# Shaping a minibinder against D-aminoacyl-tRNA deacylase

The target is D-aminoacyl-tRNA deacylase from Roseiflexus castenholzii, an enzyme that removes D-amino acids from mischarged tRNAs. The site combines helical segments with loops, offering aromatic rings, prolines, exposed backbone and several charged side chains.

Target sequence: MRAVIQRVSEASVTVDGRVIGAIGRGLLILLGVGVGDTEAEAKLLAEKSANLRIFADDEGRFNRSLLDIGGEALVVSQFTLYADTRRGRRPSFSDAAPPEIAAPLVEAFANELQRLGIAVGAGQFGAMMQVALVNDGPVTILLDSAIFREPRNRHER

Starting binder, 82 residues long: GKSAKEKLKEFIKKVNTKEGLEEMKEIFKELKKEGKVKNEDDFAIYAIQTAYALVYAGKMKMSTEKWDKLKDLIDDFLDEAQ

The two are predicted to dock like this:
Amino acid sequence: MRAVIQRVSEASVTVDGRVIGAIGRGLLILLGVGVGDTEAEAKLLAEKSANLRIFADDEGRFNRSLLDIGGEALVVSQFTLYADTRRGRRPSFSDAAPPEIAAPLVEAFANELQRLGIAVGAGQFGAMMQVALVNDGPVTILLDSAIFREPRNRHER
Amino acid sequence: GKSAKEKLKEFIKKVNTKEGLEEMKEIFKELKKEGKVKNEDDFAIYAIQTAYALVYAGKMKMSTEKWDKLKDLIDDFLDEAQ
């Protein structure tokens, strides 16, 4: 499971000209579900996102998490985080999970953030979305659940 | 007739045809004429998102075999567009 986390002063998702999710200060989280992911990966990345210390304290040091500041999260499904660009100039998405796996795991990620006490907005799974944000910093963090597991090759062939 | 998006939905539901690549090219040309996609890269994303939307809405089930075939056809489509 992969997340692109951006610290925002605001973010929103528009589908067919209508805003369907919006937050103020917090995190925009673009979430990709890969082949072999489970609820364990969703829970792990949600907990890491909630506790990531990238918000400034009163002295300007990054000592505060999303939880510490009472911020919001906007969670948007993004299978293109599994773009494989190692062959040719065009990306392949062979590592992206099928939708029956991806949809419940995006929901599991959002539910874990809610369980931790974070107000969560969402995109629309499978929709063509316009995502607007003001990255406050900028601060952008990449999380990959594969780093936190025992080593294995997902595609050896 | 049917819109290009409706043709894409039907194609995704039956993706295991021998002539899938030619049908995909026809659907791409129609989606481009309708302004739904700008190029082949945009179409690849649009097709996968449509598959995601269909399954999420409960309008189909996506077996691993069908998912792999759909991804392989999209890769072939992109390779020929170079």

All structures, and all verdicts on whether binding grows, weakens or holds, are computed rather than measured. Each design is built from and compared with the best so far, called the incumbent.

## Helices 3 and 4 against the target's loops

What does I45F do in the binder's helix 3? Its predicted effect is neutral, so I45 stays. Isoleucine rests against target F79 and T80. Phenylalanine keeps both and reaches M128, but the extra hydrophobic bulk brings no evident benefit.

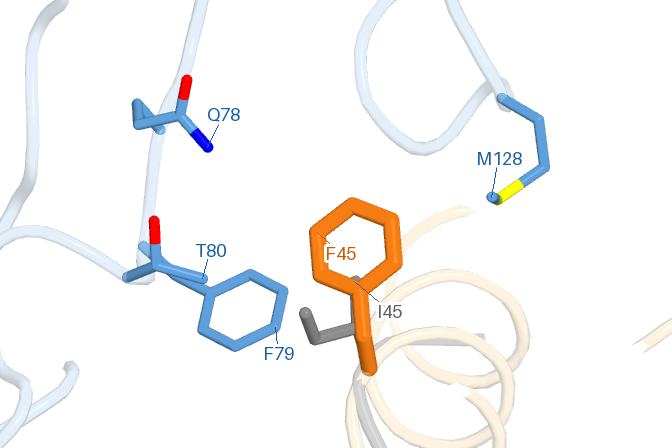
I45F beside target F79, T80 and M128, with the old side chain gray, the new one orange and target residues blue. Only one of the repeated predictions is pictured each time, with dashes for its possible hydrogen bonds; the description keeps to bonds found in a majority of the models.

How does A53T fare, further along that helix? The predicted effect is negative, and alanine remains. A53 lies against target G126, whereas the threonine design cannot be placed reliably. A branched side chain may fit poorly so near the target's backbone.

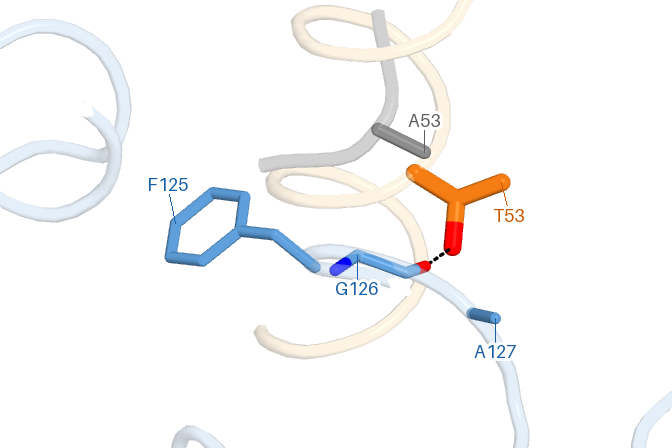
A53T with target F125, G126 and A127.

What about W67L and A81Q, both in helix 4? Together they have a negative predicted effect and are dropped. Binder W67 covers target A97, P98 and P99 and hydrogen-bonds to the backbone of A96, while binder A81 only grazes target R90. The new arrangement is uncertain. Losing the ring is the likelier cause, though neither change is tested alone.

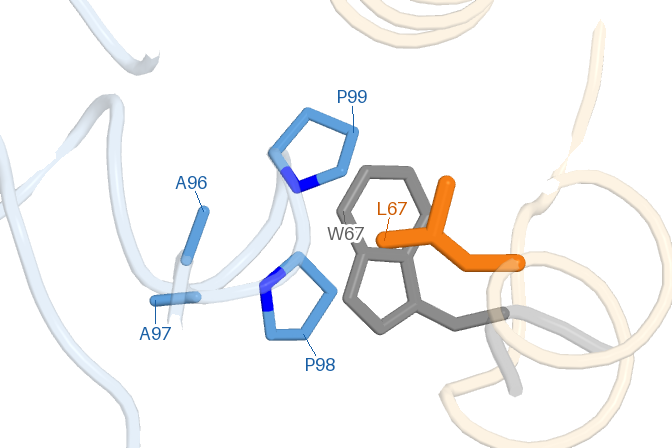
W67L with target A96 through P99.

What happens with D41I in helix 3? The predicted effect is positive, making this design the incumbent. Aspartate forms a salt bridge with target R90, and isoleucine trades it for a light touch on P91. These contacts hardly explain the gain, although a salt bridge does not always repay the cost of stripping water from its charges.

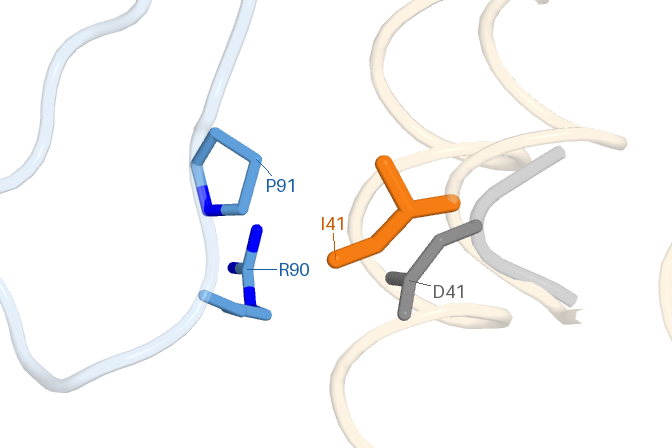
D41I with target R90 and P91.

How do Y46F and W67F perform together? They come out positive in the prediction, and both carry forward. In helix 3, F46 meets target M128 as tyrosine did. In helix 4, F67 still covers target A97 through P99 but cannot hydrogen-bond to the A96 backbone, a job that binder K71 takes over. Plain hydrophobic rings seem sufficient at both positions, though either change could account for the gain.

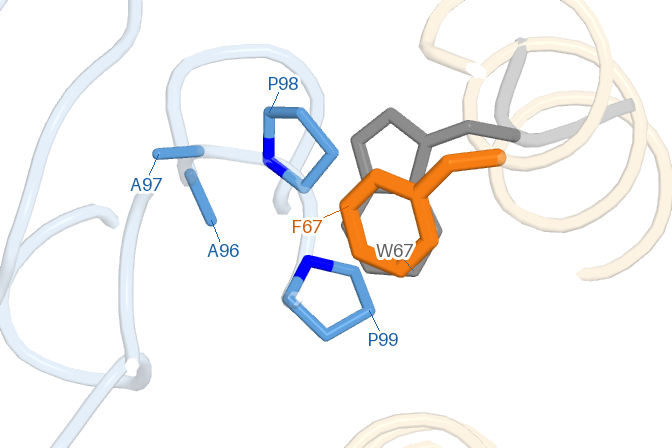
W67F with target A96 through P99.

## The face of helix 3 and the interface rim

What follows from Q49N and Y56K in helix 3? The predicted effect is positive, and the pair joins the incumbent. The shorter N49 keeps target G126 and M128 but gives up F79 and a hydrogen bond to the A127 backbone. K56 stays against target F125 and exchanges contact with A103 for a salt bridge to E107. Binder I45 also reaches target M128. Lysine plausibly suits a spot with both a ring and an acid, but its contribution is not isolated.

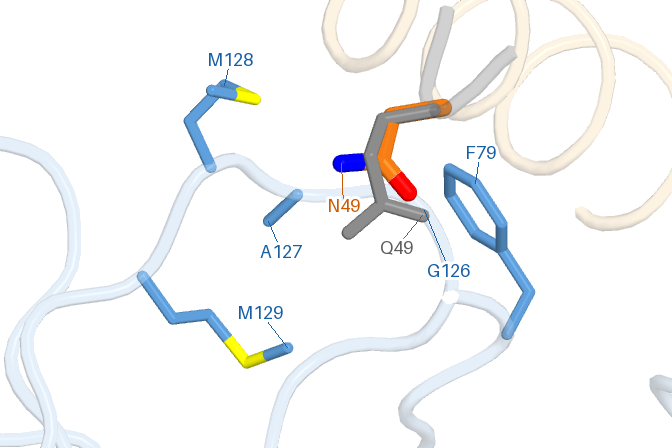
Q49N with target F79 and G126 through M129.

Does A81W matter, at the end of helix 4? The prediction is neutral, and A81 is retained. In the incumbent, its backbone hydrogen-bonds to target R90. Tryptophan finds no lasting partner, binder Q82 bonds to R90 instead, and binder D79 loses a salt bridge with target R87. These shifts may roughly cancel.

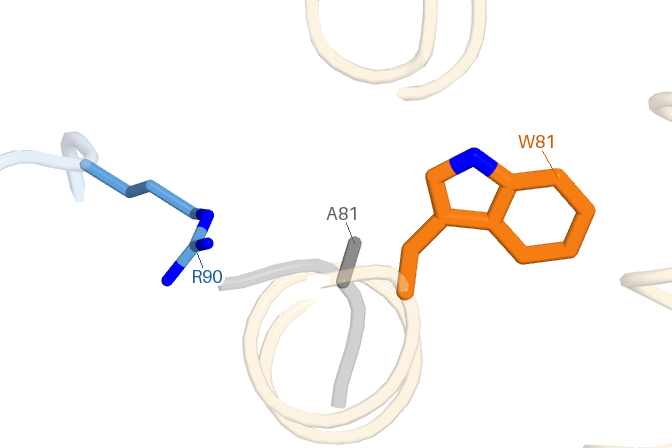
A81W with target R90.

What about D42E in helix 3 with M60A in the following loop? The predicted effect is slightly positive, enough to keep both. Neither acid at position 42 consistently touches the target, and alanine removes methionine's faint contact with target E100. Binder I45 gains target F93, so the small benefit may be indirect.

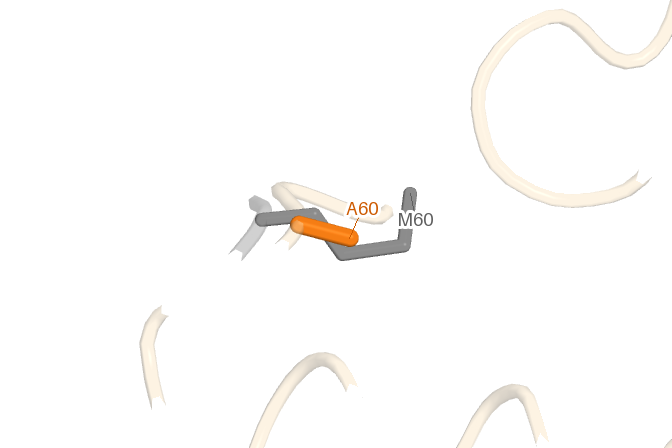
M60A, with no target residue near enough to be drawn.

How does N49S compare? Its predicted effect is neutral, leaving N49 in place. Asparagine by now sits against target F79, G126 and M128, which serine merely brushes. Binder I45 loses target F79 and M128, while binder D75 gains a salt bridge to target R87 and the backbone of binder Q82 bonds to target R90. The new polar contacts may offset the looser packing.

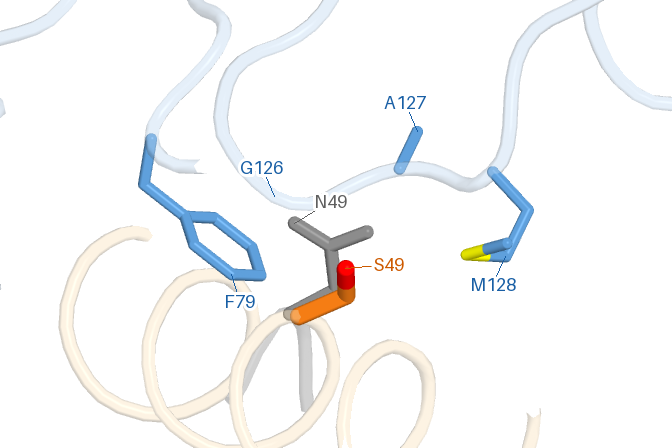
N49S with target F79 and G126 through M128.

And N49F combined with F67W? The predicted effect is strongly negative, so the incumbent stands. F49 adds target A127 to its neighbors, and W67 recovers its bond to the target's A96 backbone. Binder Y52 and K61 gain contacts too, but I45 loses target F79, T80 and F93. The bulkier pair may lever helix 3 away from that patch.

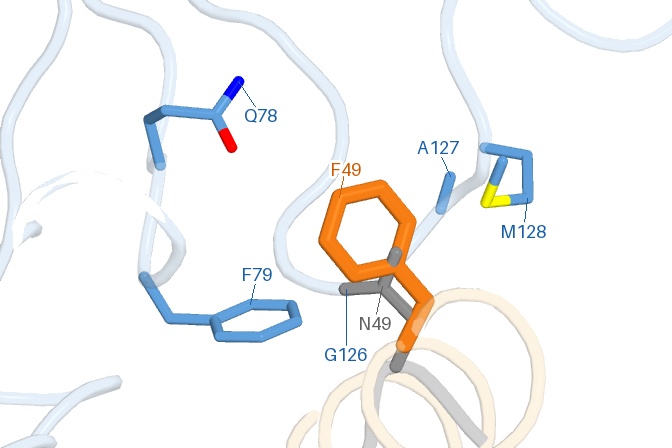
N49F with target Q78, F79 and G126 through M128.

What does A53T do in the present incumbent? Again the predicted effect is negative, and A53 stays. This time threonine is modelled hydrogen-bonding to the backbone of target G126, where alanine simply nestles. The bond apparently does not make up for the loss of a small, snug side chain.

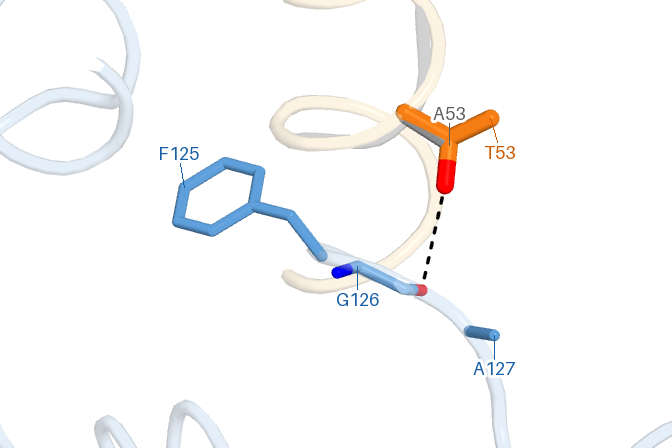
A53T beside target F125 through A127.

What comes of restoring starting residues with E42D and K56Y? The pair is negative in the prediction and is not kept. Position 42 still has no regular partner. Y56 lies against target A103 and F125, with a hydrogen bond to E107 replacing the salt bridge. Contacts around target R90 shuffle, and binder I45 and M62 lose target F93 and P99, respectively. This fits a preference for lysine at 56, although position 42 may contribute.

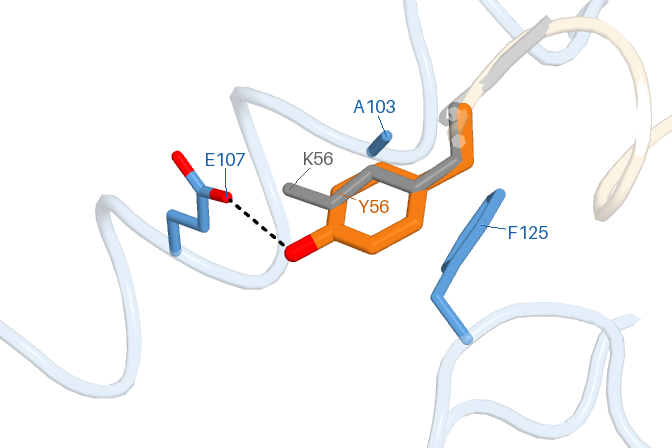
K56Y with target A103, E107 and F125.

## The target's proline stretch and phenylalanine patch

How does the binder respond to A51E and F67I? The predicted effect is strongly negative, and both are discarded. A51, in helix 3, just reaches target P99, while F67 covers target A97 through P99. No dependable binding geometry emerges for the new design. A charge beside this nonpolar surface, the loss of a flat ring against the prolines, or both could be responsible.

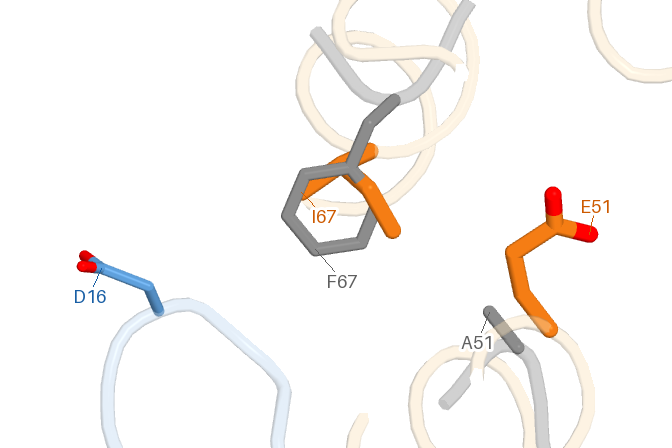
F67I and A51E, with the old binder laid onto the new pose and target D16 drawn.

What about Y52V in helix 3 with Q82W at the binder's tail? This design has a large negative predicted effect and is set aside. Y52 sits among target F79, P99, A102 and F125 and hydrogen-bonds to the A97 backbone, while Q82 leans on target R90. The new placement is too uncertain to read, but valine has neither tyrosine's reach nor its hydroxyl.

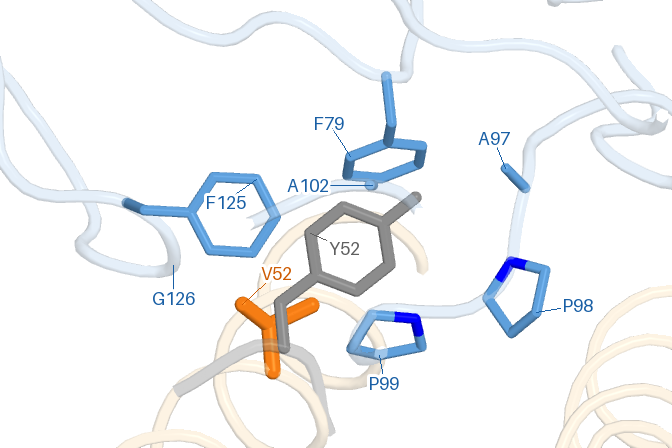
Y52V with target F79, A97, P99, A102 and F125.

What if Y52V is paired with F67W? The prediction is strongly negative here too, and the incumbent holds. Binder Y52 and F67 both meet target P99 beforehand, and the altered complex cannot be modelled with confidence. Since tryptophan at 67 fits the site in earlier designs, suspicion falls on Y52V, though it is never tested alone.

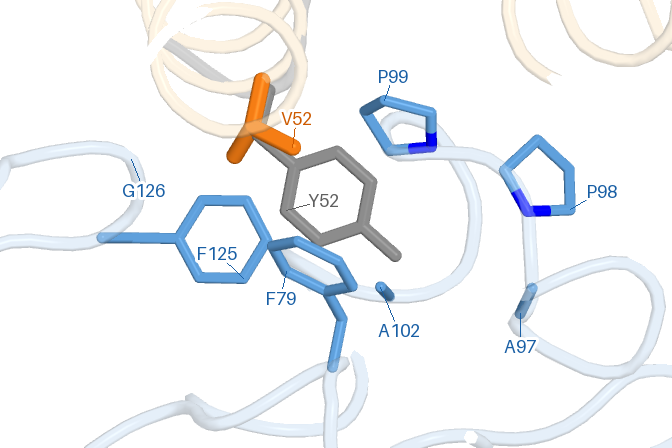
Y52V amid target F79, A97 through P99, and F125.

How do I45H and A81W fare? Their predicted effect is strongly negative, and neither is adopted. H45 keeps target T80 and F93 but loses F79 and M128, while binder I41 gains target R90. Position 81 has no stable contact before or after. Because A81W alone was neutral earlier, the likely cause is polar histidine in a hydrophobic patch.

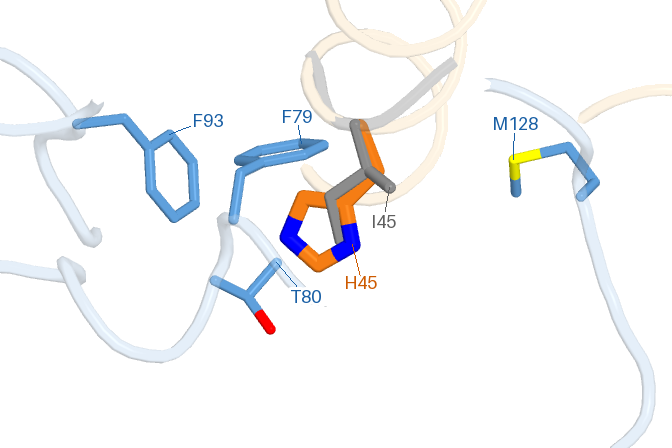
I45H with target F79, T80, F93 and M128.

## The whole interface

The best design carries D41I, D42E, Y46F, Q49N, Y56K, M60A and W67F. Relative to the start, their predicted effect is strongly positive, and the interface is modelled with moderate confidence.

Its sequence: GKSAKEKLKEFIKKVNTKEGLEEMKEIFKELKKEGKVKNEIEFAIFAINTAYALVKAGKAKMSTEKFDKLKDLIDDFLDEAQ

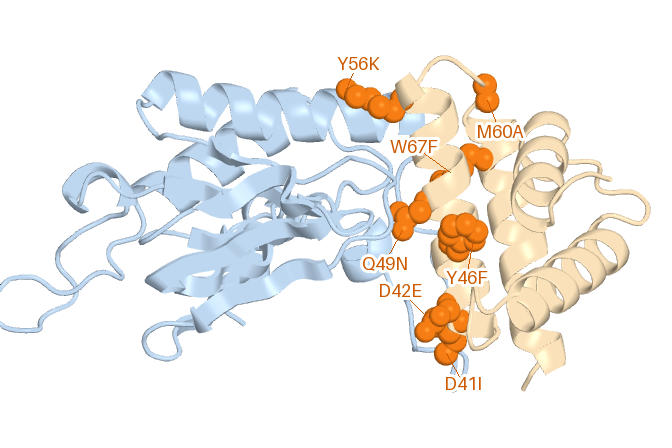
The whole final complex, with the target pale blue, the binder pale orange and side chains that differ from the start as orange spheres.

The predictions favor a largely hydrophobic face on binder helix 3, with I45 and I48 against target F79 and F93. Binder Y52 spans target F79, P99 and F125, and a small alanine at 53 fits against target G126. From helix 4, they favor an aromatic ring at 67 over target P98 and P99, with phenylalanine in the best design, while binder K71 and D75 supply hydrogen bonds to the adjoining target loop.

Around that core, the favored binder has isoleucine rather than aspartate at 41, lysine at 56 near target E107, and a compact polar residue such as asparagine or serine at 49. The predictions argue against threonine at 53 and, from paired changes only, against histidine at 45, phenylalanine at 49, glutamate at 51, valine at 52, and leucine or isoleucine at 67.